User: The target is a Knr4/Smi1-like domain-containing protein from Actinomycetes, and the binder is a 90-residue minibinder. Here are the two sequences.
Target: MYMSFMDDLANPLIEQGLVDPRAVQGCSDAEITALMQAQGVTSVPHAYYEFLRFGGRNPYWLTHSGEWDYDWLIEAKDLAREIVEDDNRDFADFEGSFVFQTHQGYMFYYFRPADLMSRDPHFWIYKETRQPEDSGMVFTEWLRELADSLPTAIAVRKRLGIE
Starting binder: MVEKIQKYLKKGKPNYDVSLDLFSQAFFKKEVVKNLSPRVKQRLRKALYRAFKAGDKKELVKFVKKLAEKQGISEKQVLEDMLEVLEKVA

Here is the predicted structure of the unmutated complex.
């Protein structure tokens, strides 16, 4: 019996009551095409595409950190440009990249142009005042870390009233 | 009121950077920030983050004035909403 990575990730969380399955909302192929067009790329990593299809439209069922819902991602490349230019750098090196999360106006996560055809590449981190750096993780490994951290994250979110 | 807010986010607390991040995310879900564009929200998030990381009272006051004016509410209401979120973190 075959199960996808996303099923293996999410099903235990749903069974444990940590994730409401109604909150897991995927993007359509048309929505993902529009997103790639908005960011000026012709592909995204296969693992990221699967994430978007499964539950990446509104991914706050998995983590509350960062800004990466579909509507935000349509603008994320322009938002990343503002971050880089505010840091007095040239955005030219990032034009072919895909930005999949921004964080509070000083940091964003991205896939490099060379990695867009890869199945499950390392993602990269831009942080103002710092050199861009390899995260040291493939995308699916990071998703597993988010899932593993979810019980603690839920407890914190309840205290803060952000659910 | 500004000094109270800064006390909650003083340097040296365990997980200070995490607490500031969680405060920012909780605050930007409050009614006080509704109907702002992604670009405006990003600029405000950056201003808030920089004000707290630097411990710069002038930048925090400037943030509060700007948000209050943009949303048509009092600076006091902005500060009260910030304190409300901070009290949940503490």
């Amino acid at each position: 019996m075959y199960m996808s990575f996303m099923d293996d990730l999410a099903n235990p969380l749903i069974e444990q009551g940590l994730v409401d399955p109604r909150a897991v909302q995927g993007c359509s192929d048309a929505e993902i095409t529009a997103l790639m067009q908005a960011q000026g790329v012709t592909s995204v990593p296969h693992a990221y595409y699967e994430f978007l299809r499964f539950g990446g439209r509104n991914p706050y069922w998995l983590t509350h950190s960062g800004e990466w819902d579909y509507d935000w991602l349509i603008e994320a490349k322009d938002l990343a440009r503002e971050i880089v230019e505010d840091d007095n750098r040239d955005f030219a090196d990032f034009e072919g990249s895909f930005v999949f999360q921004t964080h509070q106006g000083y940091m964003f996560y991205y896939f490099r142009p060379a990695d867009l055809m890869s199945r499950d590449p390392h993602f990269w981190i831009y942080k103002e005042t710092r050199q861009p750096e390899d995260s040291g993780m493939v995308f699916t490994e990071w998703l597993r870390e988010l899932a593993d951290s979810l019980p603690t994250a839920i407890a914190v979110r309840k205290r803060l009233g952000i659910e | 009121m500004v000094e109270k807010i800064q006390k909650y986010l003083k340097k040296g607390k365990p997980n200070y950077d995490v607490s500031l991040d969680l405060f920012s995310q909780a605050f930007f879900k409050k009614e006080v920030v509704k109907n702002l564009s992604p670009r405006v929200k990003q600029r405000l998030r950056k201003a808030l983050y920089r004000a707290f990381k630097a411990g710069d009272k002038k930048e925090l006051v400037k943030f509060v004035k700007k948000l209050a004016e943009k949303q048509g509410i009092s600076e006091k209401q902005v500060l009260e909403d910030m304190l409300e979120v901070l009290e949940k973190v503490a």
Where do they meet?

Advisor: Mostly through binder helices 2 and 3. Everything here, structures and binding outcomes alike, is computed; nothing has been measured at the bench. Helix 3 lies along an acidic stretch of the target: its K46 and R50 pair with target D86 and E128, R39 and R43 with E82, and R45 with E67. Among those charges, P38 and K41 rest against target W72, and Q42 reaches L79, I83 and G105. Helix 2 places L22 on target V156 and L160, with D21 hydrogen-bonded to Q104. At the end of helix 5, K88 and V89 touch L160.

User: Trial 1 combines Q25→L and K88→V with Y49→S on helix 3. Does this variant lose affinity for the target?

Advisor: Yes, a large loss is predicted, so the incumbent stays. Before the change, binder Q25 covers target H64, Y49 lies against Y106, and K88 touches L160. The variant yields no interface the model trusts, so its new contacts can't be read. One likely factor is size: serine is too small to replace tyrosine's contact with Y106.

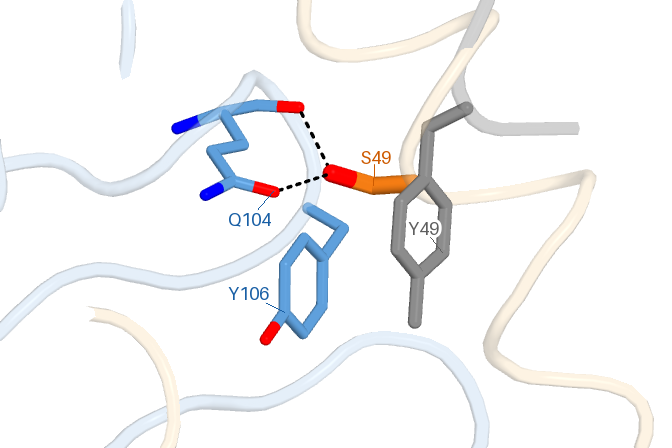
Y49→S beside target residues Q104 and Y106, with the old side chain in gray, the new one in orange and the target in blue. Only one of the repeated predictions is pictured each time, with dashes for its possible hydrogen bonds; some don't hold up in repeat predictions, and the text doesn't count them.

User: Trial 2 brings S24→D and Q25→I on helix 2, plus Q42→D on helix 3. What is the verdict?

Advisor: Detrimental, by prediction, and the incumbent is kept. I25 still covers target H64. But D24 comes near target E67, and D42 near E67 and E82, while Q42's hydrogen bond to the backbone of L79 disappears. R39 gains a salt bridge with target D78, which evidently doesn't compensate. The probable reason is repulsion between like negative charges.

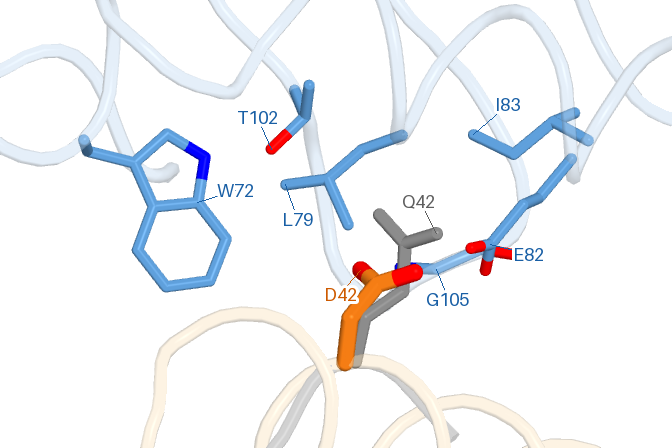
Q42→D, with target residues W72, L79, E82, I83, T102 and G105.

User: Trial 3 pairs D21→H and K29→L on helix 2 with R39→N on helix 3. How does it stack up against the incumbent on binding?

Advisor: Behind it, according to the prediction, so nothing carries forward. D21 starts with a hydrogen bond to target Q104, K29 only grazes H64 and I162, and R39 forms a salt bridge with E82. The variant's pose is too uncertain to interpret. Asparagine is uncharged, so losing the pairing with E82 may contribute.

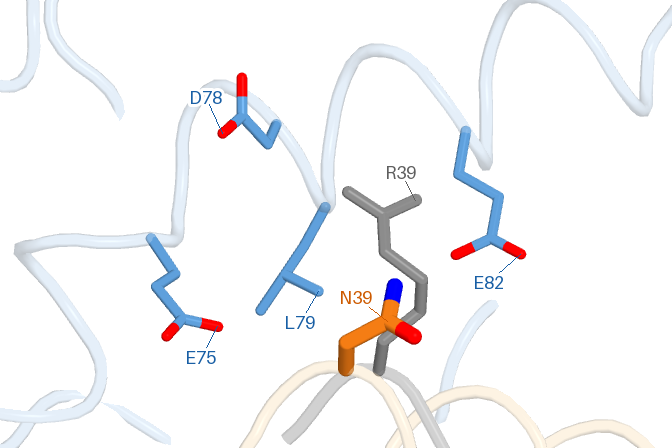
R39→N, with target residues E75, D78, L79 and E82.

User: Say we engineer Q42→E, R50→L and K88→E into the binder for trial 4. Gain, loss, or no real change?

Advisor: A large predicted loss; the incumbent stands. Q42 had touched target L79, I83 and G105, R50 had paired with E128, and K88 had rested on L160. No dependable pose replaces those contacts. The set removes two positive charges and adds two negative ones, which plausibly suits an acidic surface badly.

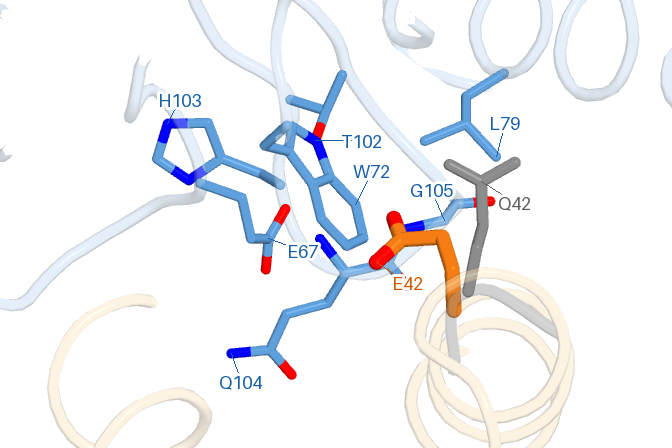
Q42→E, with target residues E67, W72, L79, T102, H103, Q104 and G105.

User: Trial 5 is K11→I on helix 1, S24→A on helix 2 and Q42→N on helix 3. Claim: it binds about as well as the incumbent. True or false?

Advisor: False; the variant is predicted to bind much worse, and it is dropped. K11 has no lasting contact with the target and S24 only brushes Q104, so Q42 is the one with most to lose. Asparagine keeps the amide but is shorter, which might cost it the reach to L79 and I83. The model offers no reliable pose to confirm that.

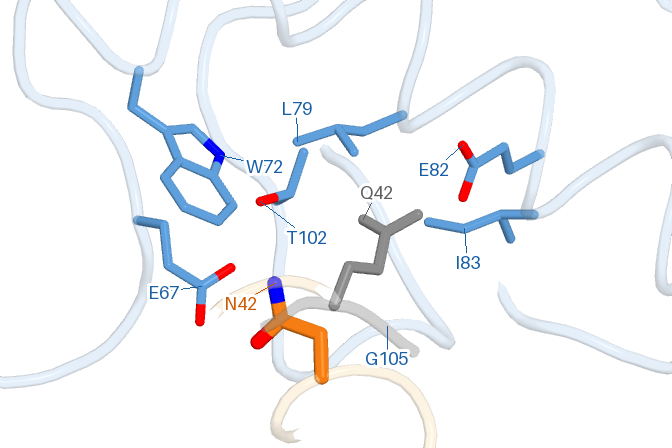
Q42→N, with target residues E67, W72, L79, E82, I83, T102 and G105.

User: Trial 6 has K29→V on helix 2, with R39→N and K41→W on helix 3. Does it lose affinity?

Advisor: Yes, affinity is predicted to drop, and the incumbent remains. R39 again gives up its salt bridge with target E82, and K41 its contact with W72. Tryptophan could in principle stack on W72, but no credible pose shows it doing so. The set also removes three positive charges facing an acidic target, a possible reason for the drop.

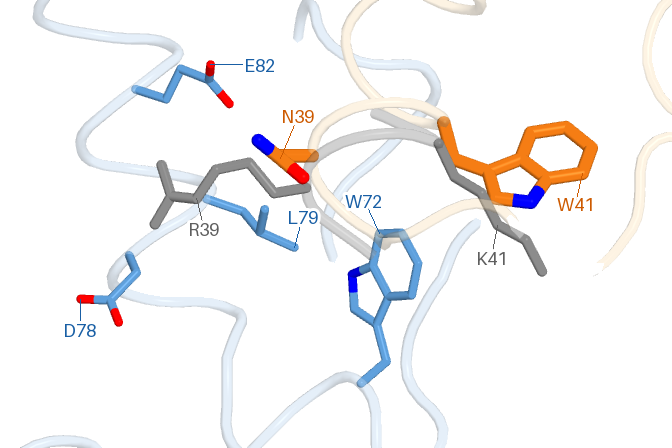
R39→N and K41→W, with target residues W72, D78, L79 and E82.

User: Trial 7 changes helix 3 alone: Q42→R, R45→Y and Y49→W. Verdict?

Advisor: Detrimental, and by a wide predicted margin; the incumbent holds. R45 had paired with target E67 and covered Q104, while Y49 had lain on Y106. The new interface isn't resolved with any confidence. Tyrosine can't form R45's salt bridge, which may be part of the cost, though the three changes can't be separated.

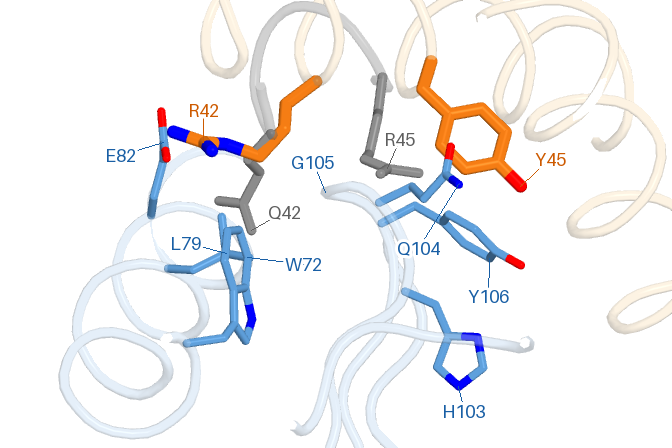
Q42→R and R45→Y, with target residues W72, L79, E82, H103, Q104, G105 and Y106.

User: Trial 8 takes L22→Q on helix 2 with Q42→M and K46→E on helix 3. How does it compare with the incumbent on binding?

Advisor: Far behind it, the model predicts, so the incumbent is unchanged. L22 had covered target V156 and L160, and K46 had paired with D86 and E128. The variant's pose can't be trusted, but a glutamate at 46 would face those same two acids, a likely source of repulsion.

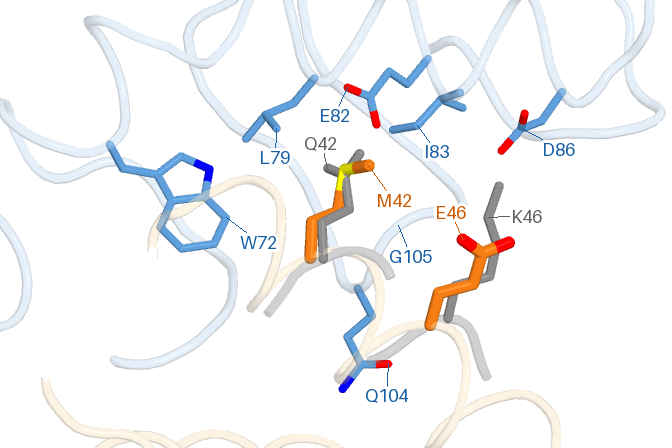
Q42→M and K46→E, with target residues W72, L79, E82, I83, D86, Q104 and G105.

User: Say trial 9 engineers in R39→K and L48→H on helix 3, D56→N in a loop and V78→I on helix 5. Gain, loss, or no real change?

Advisor: A large predicted gain, and all four mutations enter the incumbent. Only position 39 touches the target: K39 rests on L79 instead of pairing with E82. Elsewhere, L20 now meets target Q104, D21 hydrogen-bonds to S65 and V89 reaches I162, while L22 and K88 lose their earlier contacts. These mixed shifts don't explain so large a gain, and no single mutation can claim it.

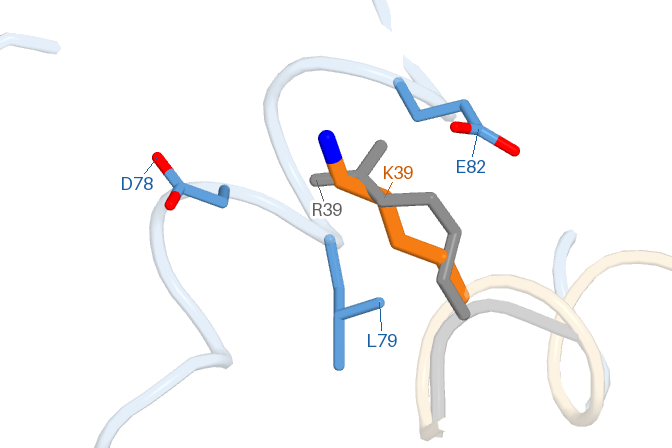
R39→K, with target residues D78, L79 and E82.

User: Trial 10 adds D17→N on helix 2, R45→K on helix 3 and Q71→E on helix 4. Claim: it and the incumbent bind about equally. True or false?

Advisor: False; the variant is predicted to bind better, and all three mutations are carried forward. N17 makes a hydrogen bond to target Y106 where D17 had no steady contact. K45 keeps the salt bridge with E67 and the contact with Q104, as expected of another positive side chain. E71 stays clear of the target. The new hydrogen bond may help, but nothing isolates it.

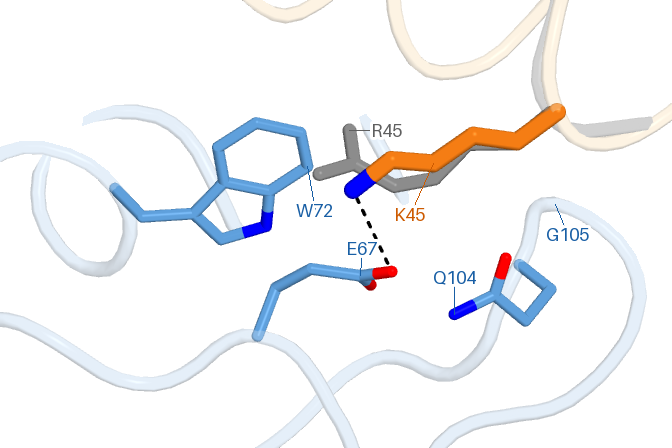
R45→K, with target residues E67, W72, Q104 and G105.

User: Trial 11 puts arginine back with K45→R, alongside G12→L on helix 1 and A54→S on helix 3. Does it lose affinity?

Advisor: No, it is predicted to gain affinity, and the three mutations join the incumbent. R45 holds the salt bridge with target E67 and now covers E67 as well as Q104, perhaps because arginine is larger. L12 and S54 make no steady contact. K88 gains a hydrogen bond to the backbone of G161, yet N17 loses its bond to Y106 and D21 its bond to Q104, so the cause remains open.

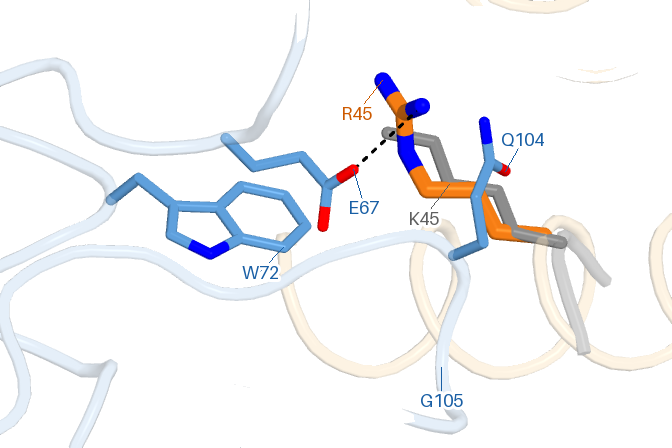
K45→R, with target residues E67, W72, Q104 and G105.

User: Trial 12 is L20→I and L22→I on helix 2, with K46→Y on helix 3. Verdict?

Advisor: Detrimental, with a large predicted loss; the incumbent stays. L20 had rested on target Q104, L22 on V156 and I162, and K46 had paired with D86. The replacement contacts can't be read reliably. Tyrosine lacks the positive charge that K46 offers D86, a plausible contributor.

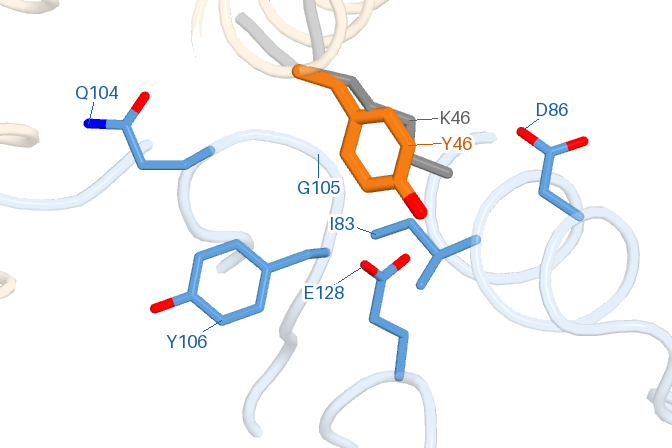
K46→Y laid onto the earlier design's pose, with target residues I83, D86, Q104, G105, Y106 and E128.

User: Trial 13 has L20→T and L22→Q on helix 2, plus R43→Y on helix 3. How does it stack up on binding?

Advisor: Far behind the incumbent, by prediction, so it is set aside. T20 merely skims target Q104, Q22 touches R157 and I162 but no longer V156, and Y43 has no lasting contact where R43 had paired with E82. Q25 also lets go of H64 and R157. D21 regains its bond to Q104, but the lost charge pair and nonpolar contact probably weigh more.

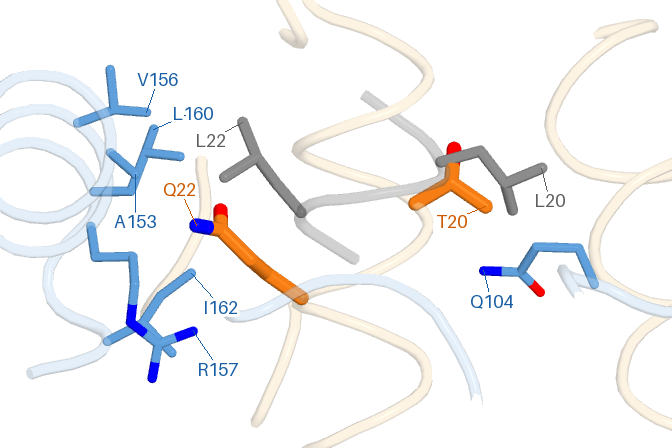
L20→T and L22→Q, with target residues Q104, A153, V156, R157, L160 and I162.

User: Say we engineer in L20→Q, S24→L, K41→Y and Q42→L for trial 14. Gain, loss, or no real change?

Advisor: A large predicted loss, and the incumbent is kept. S24 had hydrogen-bonded to target Q104, K41 had lain on W72, and Q42 had combined contacts to W72, L79, I83 and G105 with its bond to the backbone of L79. The model finds no firm pose for the variant. Leucine can't make the hydrogen bonds of S24 or Q42, which may matter here.

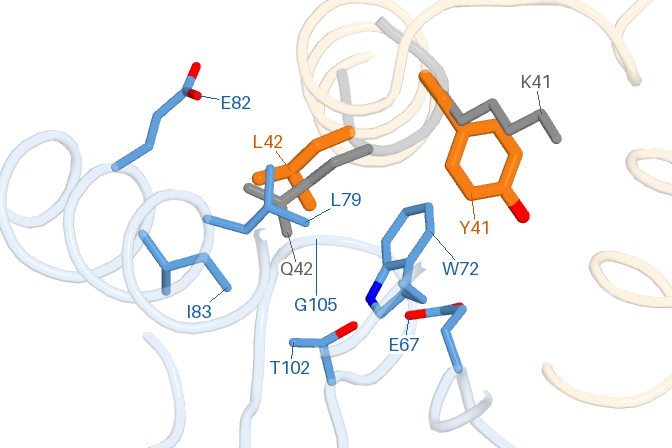
K41→Y and Q42→L, with target residues E67, W72, L79, E82, I83, T102 and G105.

User: Trial 15 is L20→G on helix 2, with K39→Y and Y49→F on helix 3. Claim: it matches the incumbent on binding. True or false?

Advisor: False; it is predicted to bind much worse, and the incumbent stands. Yet Y39 hydrogen-bonds to target E75 and touches E75, D78 and L79, F49 still lies on Y106, and D21 gains contacts with H103 and Q104. G20 has only a backbone hydrogen bond to Q104 in place of leucine's side-chain contact, and K88 leaves I162. These contacts don't account for a loss this large.

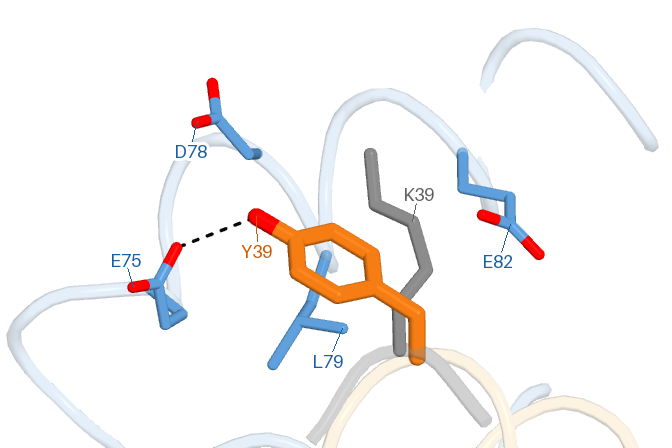
K39→Y, with target residues E75, D78, L79 and E82.

User: Trial 16 combines S24→Q on helix 2 with P38→H and K39→I on helix 3. Does it lose affinity?

Advisor: No, affinity is predicted to be about the same, and the incumbent is retained. Q24 rests on target Q104 instead of hydrogen-bonding to it. H38 keeps P38's contacts with W72, E75 and L79, adding D71 and a hydrogen bond to E75. I39 stays on L79 and also touches E82. Similar coverage probably explains the similar result.

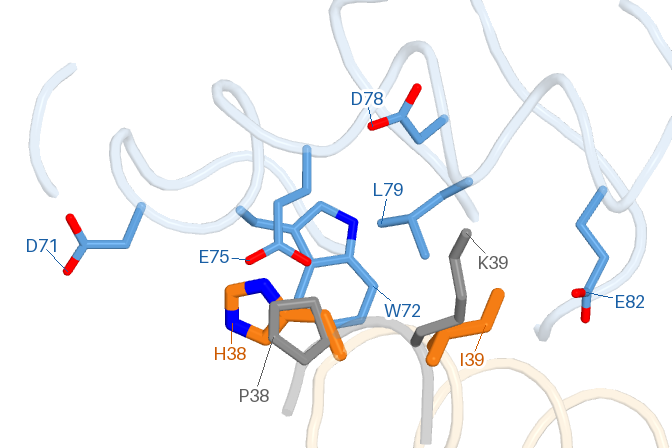
P38→H and K39→I, with target residues D71, W72, E75, D78, L79 and E82.

User: Which design is best overall, then?

Advisor: The one from trial 11, predicted to bind far better than the start. It carries G12→L, D17→N, R39→K, L48→H, A54→S, D56→N, Q71→E and V78→I, with arginine at 45 as at the outset.
Final binder: MVEKIQKYLKKLKPNYNVSLDLFSQAFFKKEVVKNLSPKVKQRLRKAHYRAFKSGNKKELVKFVKKLAEKEGISEKQILEDMLEVLEKVA

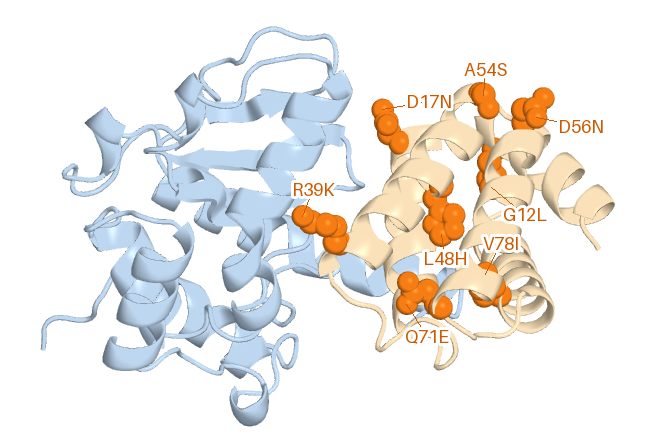
The whole final complex, with the target in pale blue, the binder in pale orange and the side chains that differ from the start as orange spheres.

User: What does this target want from a binder?

Advisor: The predictions favor a positively charged helix 3 facing the target's acids. Position 45 has the clearest support: lysine and arginine both keep the pairing with target E67 in improved designs, while tyrosine appears only in a losing set. R43, K46 and R50 pair with E82, D86 and E128, and every set replacing them loses. Position 39 is more tolerant: lysine sits in the best design and isoleucine in a set that holds level, so pairing with E82 there seems dispensable.

Between the charges, keep Q42, which fits against W72, L79, I83 and G105; sets with D, E, N, R, M or L there all lose. Keep K41 by W72 and Y49 by Y106 too. On helix 2, favor leucine at 20 and 22, over Q104 and over V156 and I162. Position 24 suits a small or uncharged polar side chain, serine or glutamine, near Q104.

Avoid adding negative charge near E67, E82, D86 or E128. Since every trial changes several residues at once, treat each of these as a preference to test singly, not a proven rule.